# Fitting a nanobody to an acidic patch on a DUF86 protein

The target is a DUF86 domain-containing protein from Saccharopolyspora: MLIVAEEGTALDSIDVSAPLRAMVRYGEMALEITPADRADLDSEIDEAALAQCLIIMGDAGKALPASFREENEHIPWTDMIELRDRLRHRYWETTAGLLWREAQAIPRLLPQIRAILGSVESR

The starting binder is a nanobody: QVQLVESGGGLVQPGGSLRLSCAASRSLSSFSVLGWYRQAPGKERESVASHYTYGLTMYADSVKGRFTISRDNAKNTVYLQMNSLKPEDTAVYYCTTRDRETGRLSWGQGTQVTVSS

Here is the predicted structure of the unmutated complex.
């Protein structure tokens, strides 16, 4: 396992801004890691980095209050959290193809998360 | 187009160290990923180390703890510090970059590292 990234800290003591900022940060990193063509995701290191980004995004979603997720149902929270569970607990089922395909949702997801974060921080 | 020029390869005894350098023709900030690959004779090319946005670094299991990727933005140079070298590390080492705007992966011409037993 090639994980060198630091996990978030003390999410329970922070308002919803911190998990949302983590989603933005790691979503942006995931986009930069993910090549346009699936065949070009051919580095075990890039695969591990992408998986870590997706796990962190799911962790952040899981840290949000359920009421907050209900207020923002246009975000596929359940899918994000289930992906995180899969990547952490069933790593033997993880392929470059799976990671690449899951990353395709991020370009649409990120602007929505940024908008939510902007709304929260302007309150 | 970016030009990447590797240097620092050579012959070294097991347990020794080398530092590879990769000079880029553009600012390193224009790249989303900076990396090193290697290819040993008769083997497929494999990733060795990568440096991502926000400072995340990743290493192949075979080199973790022995190799360190780093960068010097002022010199547009990426480094691979290789310590505790083993005969299995013998390969041509390639610098790679991924363009932040286009996603295009670029490769240097490679530098030979030989670790003799």

The site runs from a target helix carrying M29, L31, E32 and I33, through a loop containing T34, P35 and A36, to an acidic stretch with D40, D42, E44 and D46. Target I45 and A49 add hydrophobic surface. At the outset, the nanobody's CDR2 lies across the helices, and R100 in CDR3 forms a salt bridge with target E32. Residues are numbered sequentially along each chain, without an antibody numbering scheme.

Every structure and every verdict on binding here comes from computation, not experiment. A script chooses the substitutions, all in the binder, and each candidate is built on and compared with the best design so far, called the reference.

## CDR3 and the target's loops

The combination V33I + G103K + L105K is predicted to be helpful and becomes the reference. Binder G103 and L105 have no lasting contact with the target. In their place, K103 hydrogen-bonds to the backbone of target L31 and T34, and K105 forms a salt bridge with target D42. Binder position 33 still only brushes the surface, while binder R98 gains a hydrogen bond to the backbone of target I33. Long, positive side chains plausibly suit these carbonyls and acids, though the three substitutions share the credit.

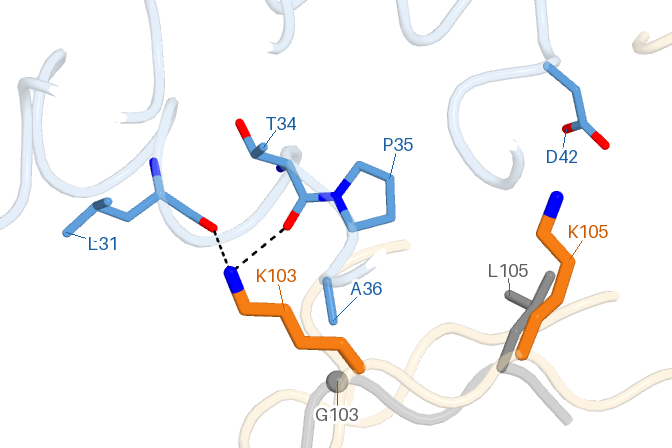
G103K and L105K near target L31, T34, P35, A36 and D42, with old side chains in gray, new ones in orange and target residues in blue. In every panel, a dashed line is a polar contact in that particular model; the description keeps to bonds found in a majority of the models.

## CDR2 and the target's helices

With Y54I, the modelled interface deteriorates, so the reference stands. The tyrosine rests against target R25 and M29 and hydrogen-bonds to E28. Isoleucine touches target E28, M29 and E32 but has no polar group to offer. Binder T53 also loses its hydrogen bond to target E32, and binder Y52 its bond to the I45 backbone, suggesting that the change unsettles its neighbors.

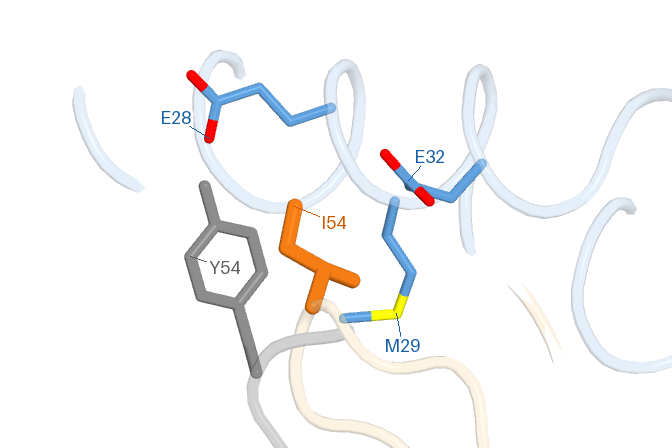
Y54I beside target E28, M29 and E32, with the old binder laid onto the new pose.

S32N + Y52L + R98V ranks worse and is set aside. Binder N32 keeps the serine's contacts with target E32, but V98 gives up the arginine's backbone hydrogen bond. The broadest loss is at binder position 52. Tyrosine lies against target I33, I45, D46 and A49 and hydrogen-bonds to D46 and the nearby backbone, whereas leucine only grazes D46 and A49. Its shorter reach and missing hydroxyl are likely contributors.

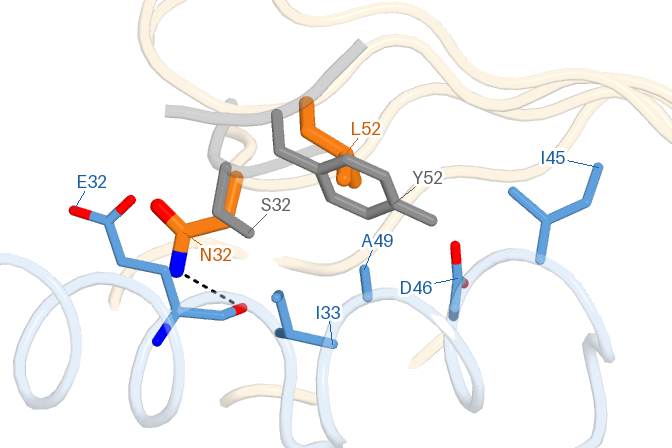
Y52L and S32N with target E32, I33, I45, D46 and A49.

Predicted affinity decreases sharply with Y52E + T53Q + L56Y + R98K, which is dropped. The candidate has no reliable placement on the target, so its contacts cannot be read. All four original residues touch the target, and a glutamate at binder position 52 would put negative charge near target D46. Repulsion is one possible explanation.

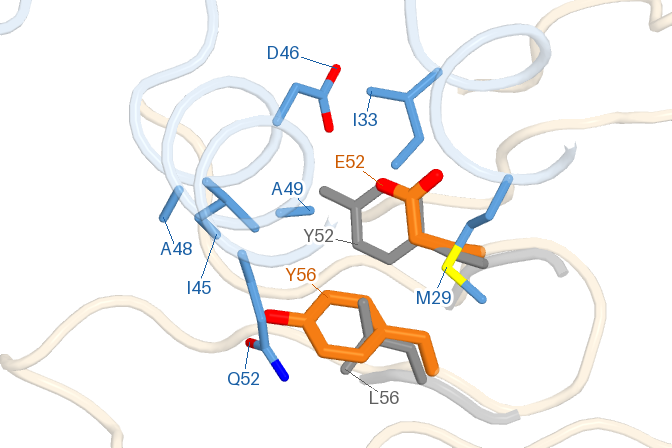
Y52E and L56Y laid onto the earlier design's pose, near target M29, I33, I45, D46, A48, A49 and Q52.

S50G + Y52K + Y54M also ranks far worse, and its binding position is uncertain. Binder S50 has only a light contact to lose, but both tyrosines supply ring surface and hydrogen bonds in the reference. Lysine might seem a match for target D46, yet in this combination it does not make up for what is removed.

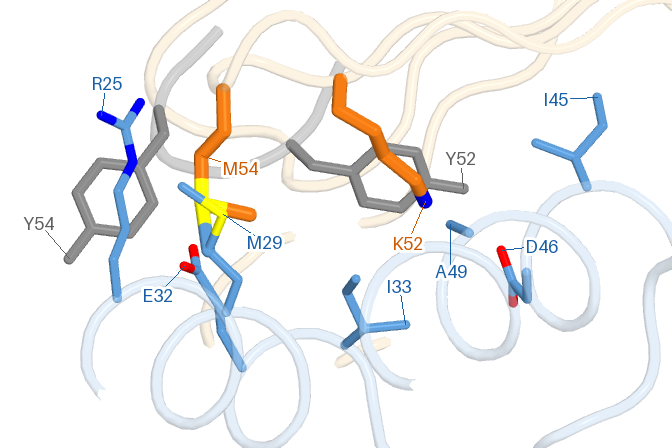
Y52K and Y54M with target R25, M29, E32, I33, I45, D46 and A49.

Y52V + Y54I + Y59W + R100T is expected to reduce affinity greatly. Binder V52 retains only the contact with target I33, I54 again lacks the hydrogen bond to target E28, and T100 cannot form the salt bridge with target E32. Binder W59 stays as peripheral as the tyrosine it replaces. New hydrogen bonds from binder Y37 and S50 apparently fail to offset these losses.

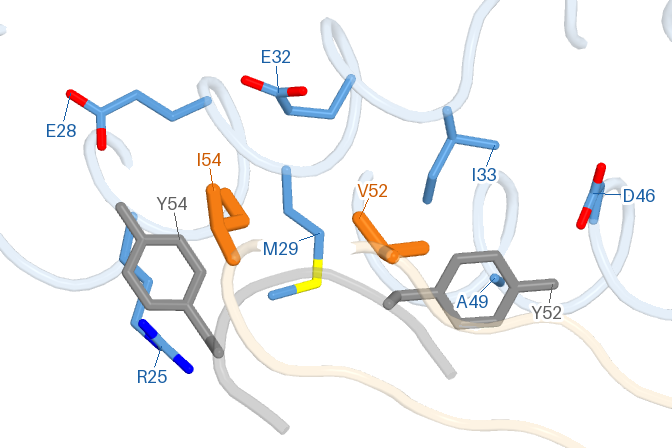
Y52V and Y54I among target R25, E28, M29, E32, I33, D46 and A49.

For S50A + Y54V + R100N, the modelled interface deteriorates markedly, and the reference is again unchanged. Binder A50 remains marginal, V54 touches only target M29, and N100 falls out of contact. Binder Y52 and K103 each lose a bond to the target backbone too. Keeping Y52 is evidently not enough when the links to target E28 and E32 are stripped back together.

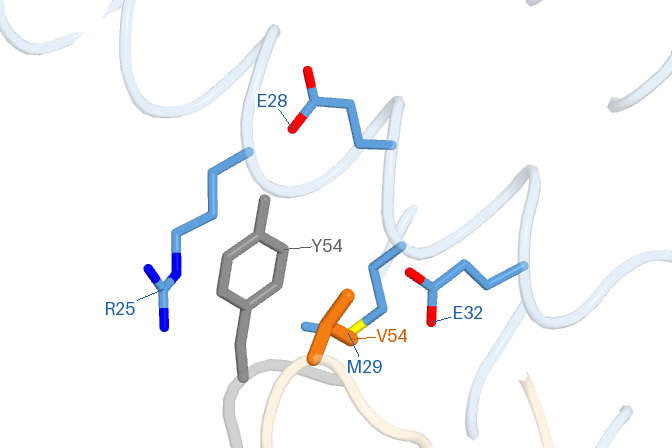
Y54V near target R25, E28, M29 and E32.

## Around target I33 and P35

R98L is predicted to be very helpful and is carried forward. The arginine hydrogen-bonds to the backbone of target I33, while the leucine settles against target P35. Framework residue Y37 now meets target D42 and S43, with a hydrogen bond to D42, although CDR2 gives up some contact with target R25, M29 and I45. This single substitution isolates the gain. A likely reason is that leucine fits the nonpolar proline ring and lets the nanobody sit better against the acidic loop.

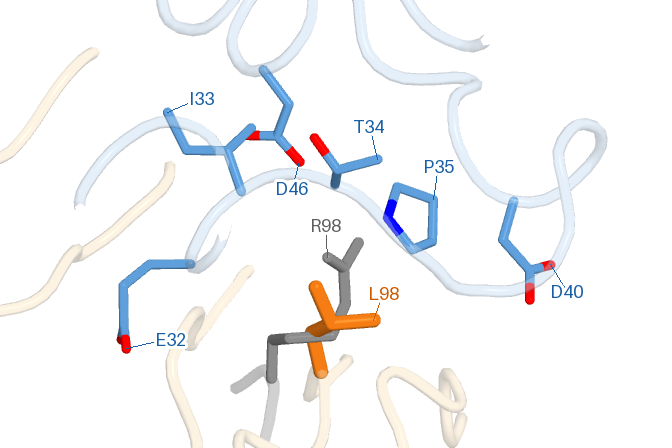
R98L with target E32, I33, T34, P35, D40 and D46.

I33L + Y59D + K103S is predicted to be harmless, but brings no clear gain and is not kept. Binder position 33 shifts its contact from target I33 to D46, and position 59 stays on the fringe. Binder S103 loses the lysine's hydrogen bond to target L31, yet still lies against P35 and A36 and keeps a backbone-to-backbone bond with A36. Much of this contact therefore seems not to need lysine, though added CDR2 contacts may mask a cost.

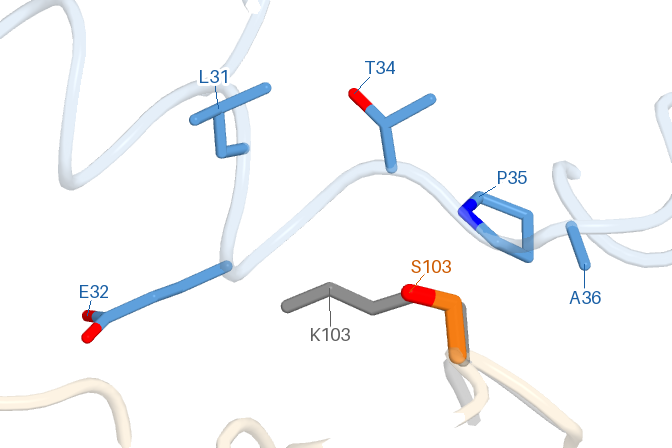
K103S beside target L31, E32, T34, P35 and A36.

On its own, I33F ranks far worse and is rejected. The phenylalanine keeps contact with target I33 and adds D46, while binder R100 loses its close fit against target E32. These modest changes do not explain so large a drop. The rigid ring may be too bulky for a space that accepts valine, isoleucine and leucine.

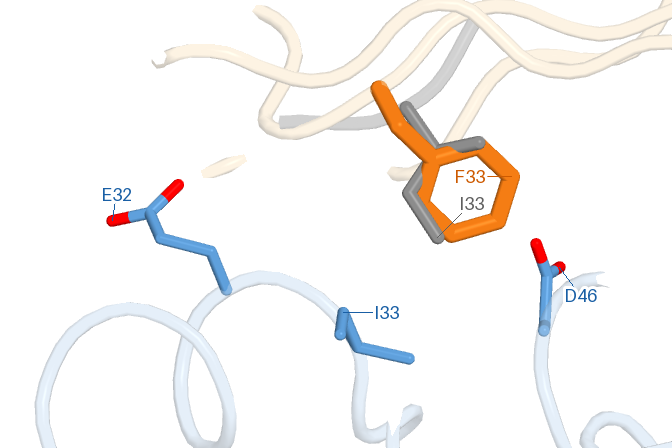
Binder substitution I33F next to target E32, I33 and D46.

S32R + T53F + L98V + K105V is expected to reduce affinity severely, and yields no trustworthy complex. It alters binder residues that hydrogen-bond to target E32, shortens the leucine facing target P35, and removes the lysine that now engages both D40 and D42 on the target. With both ends of the site affected, no one substitution can be blamed.

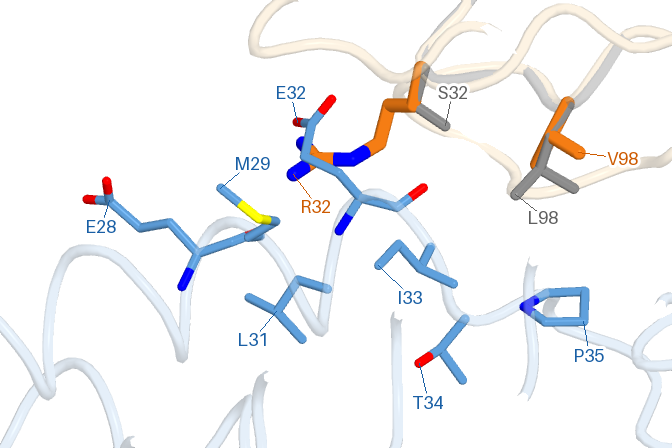
S32R and L98V laid onto the earlier design's pose, with target E28, M29, L31, E32, I33, T34 and P35.

Predicted affinity decreases with S29F + I33V + K103G + K105L, so the reference holds. Binder F29 stays clear of the target, and the other substitutions restore starting residues. Binder V33 makes only faint contact, G103 keeps just its backbone bond to target A36, and L105 touches target D40 without the salt bridge to D42. Binder Y37 loses D42 as well. The earlier trio thus appears to remain useful alongside L98.

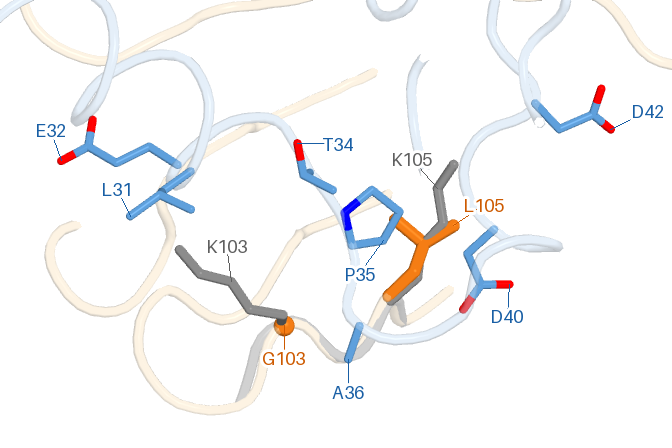
K103G and K105L along target L31, E32, T34, P35, A36, D40 and D42.

## The contacts with target E32, I45 and D46

I33F + Y52W + Y59Q + R100K is predicted to be very harmful, with no dependable pose to inspect. Tryptophan enlarges the binder ring facing target D46 and removes its hydroxyl, while lysine alters the salt-bridge partner of target E32. Since I33F alone ranks far worse, the result says little about either exchange.

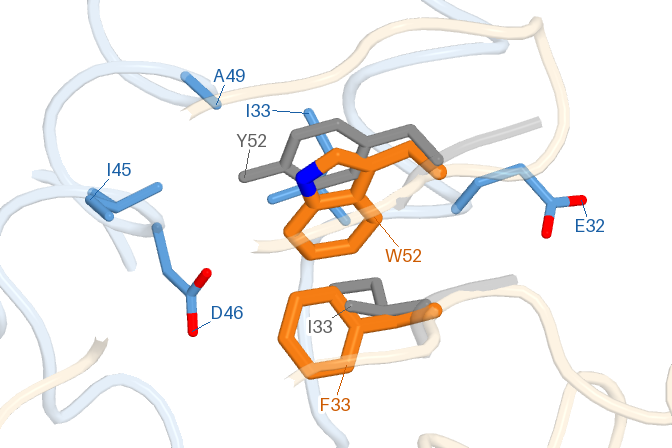
Y52W and binder I33F with target E32, I33, I45, D46 and A49.

T53S leaves predicted affinity about the same and is not adopted. Serine preserves the hydrogen bond to target E32, although binder R100 sits less closely against that residue. The threonine's methyl group appears dispensable.

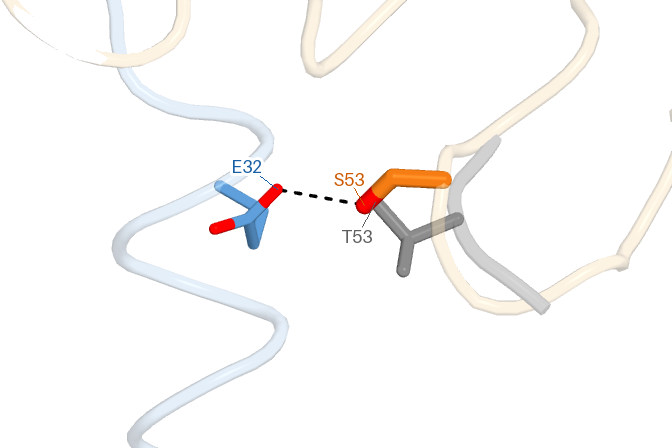
T53S beside target E32.

With Y52F + M58I + L98R + K105R, the modelled interface deteriorates drastically and the pose becomes uncertain. Phenylalanine lacks the hydroxyl that bonds to target D46, and the residues facing target I45 and D42 change shape. Restoring binder R98 also undoes a large predicted gain, so the missing hydroxyl cannot be singled out.

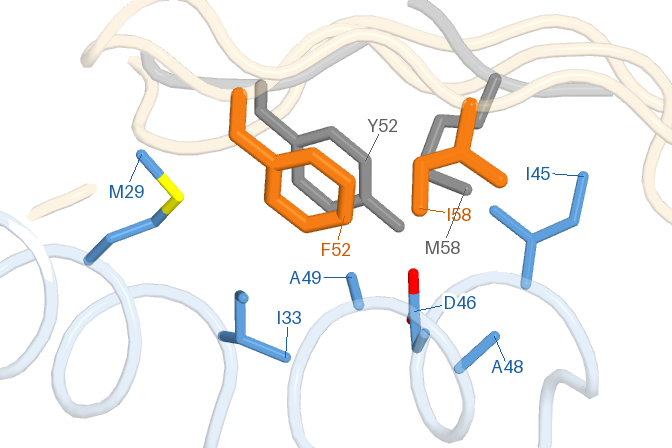
Y52F and M58I near target M29, I33, I45, D46, A48 and A49.

S50W + Y52R + T53S ranks far worse, again without a credible placement. Because T53S is neutral alone, suspicion falls on the other two substitutions. Binder S50 and Y52 both hydrogen-bond to target D46 in this reference, and replacing them with tryptophan and arginine may crowd that spot.

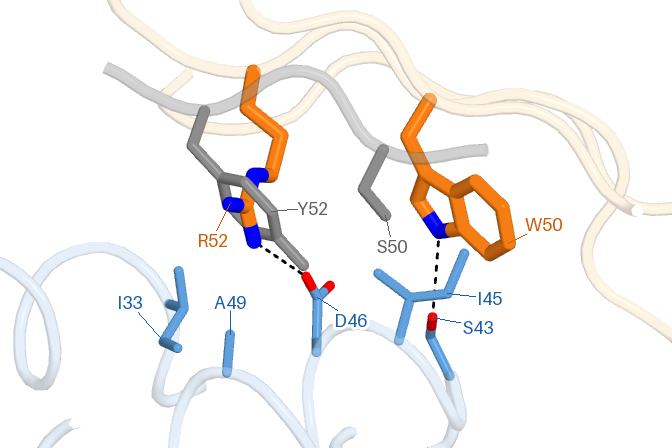
Y52R and S50W with target I33, S43, I45, D46 and A49.

S50T + T53I + Y59F is predicted to be harmless, leaving the reference in place. Binder T50 loses the hydrogen bond to target D46, I53 trades its bond to target E32 for simple contact, and F59 remains peripheral. Binder K103 picks up a salt bridge with E32, which may compensate. Neither lost bond looks essential in this setting.

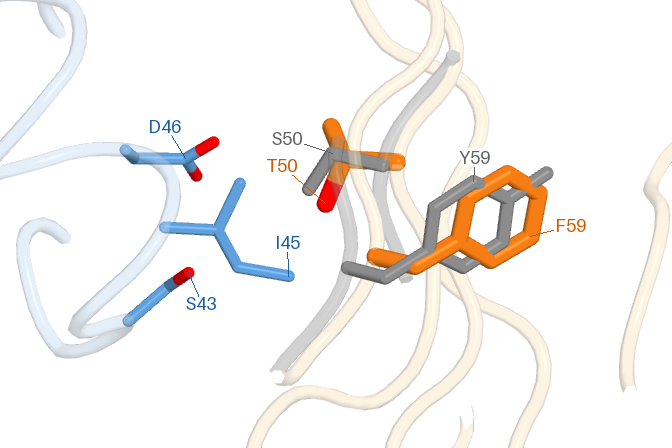
S50T and Y59F near target S43, I45 and D46.

S32T + Y54D + T57A + M58L is expected to enhance affinity and becomes the reference. Binder T32 keeps the serine's contacts with target E32. Binder positions 54 and 57 have no persistent target contact before or after, so Y54 has already lost its earlier role. Binder L58 holds on to target I45 but not A49, which binder Y52 also leaves. The contacts do not explain the improvement, and none of the four substitutions can claim it alone.

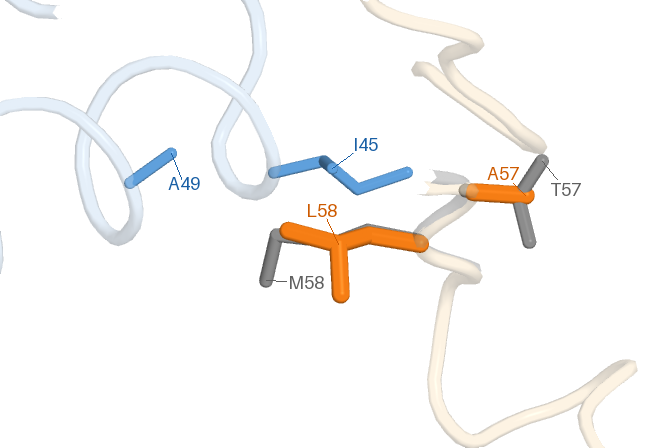
M58L and T57A with target I45 and A49.

## The whole interface

The best design overall carries S32T + V33I + Y54D + T57A + M58L + R98L + G103K + L105K. It ranks far better than the start, and its interface is predicted with confidence.

Its sequence is: QVQLVESGGGLVQPGGSLRLSCAASRSLSSFTILGWYRQAPGKERESVASHYTDGLALYADSVKGRFTISRDNAKNTVYLQMNSLKPEDTAVYYCTTLDRETKRKSWGQGTQVTVSS

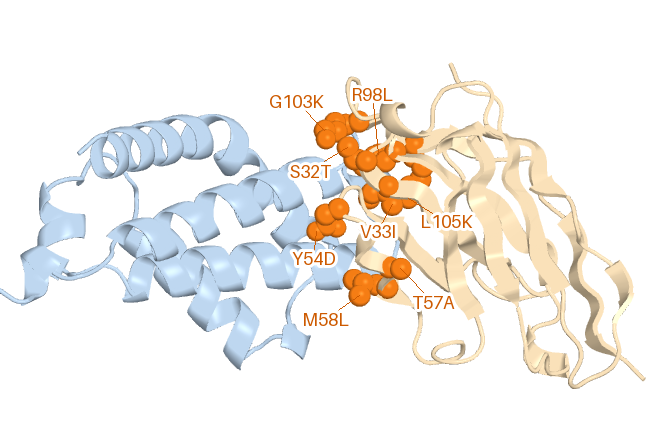
The final complex, with the target in pale blue, the binder in pale orange and side chains that differ from the start as orange spheres.

The predictions favor a binder that pairs compact hydrophobic contacts with polar partners for the target's acids. The clearest gain comes from leucine at binder position 98, against target P35. Binder I33 and L58 cover target I33 and I45. Tyrosine at binder position 52 bridges target M29, I33 and D46, and every candidate replacing it ranks worse, although it is never changed alone.

Around these, the models favor positive side chains at binder positions 100 and 105, facing target E32 and the D40 and D42 pair. Binder K103 follows the target loop from L31 to A36, where serine also appears tolerable. Framework Y37 and S47 hydrogen-bond to target D42 and S43. Small hydroxyl-bearing residues suit binder positions 32, 50 and 53, with some latitude at the latter two, and position 59 seems permissive.

The predictions argue against phenylalanine at binder position 33, a return to arginine at 98, and isoleucine at 54 while the tyrosine there still reaches target E28. They also disfavor combinations that replace binder Y52 or remove the salt bridges to target E32 and D42.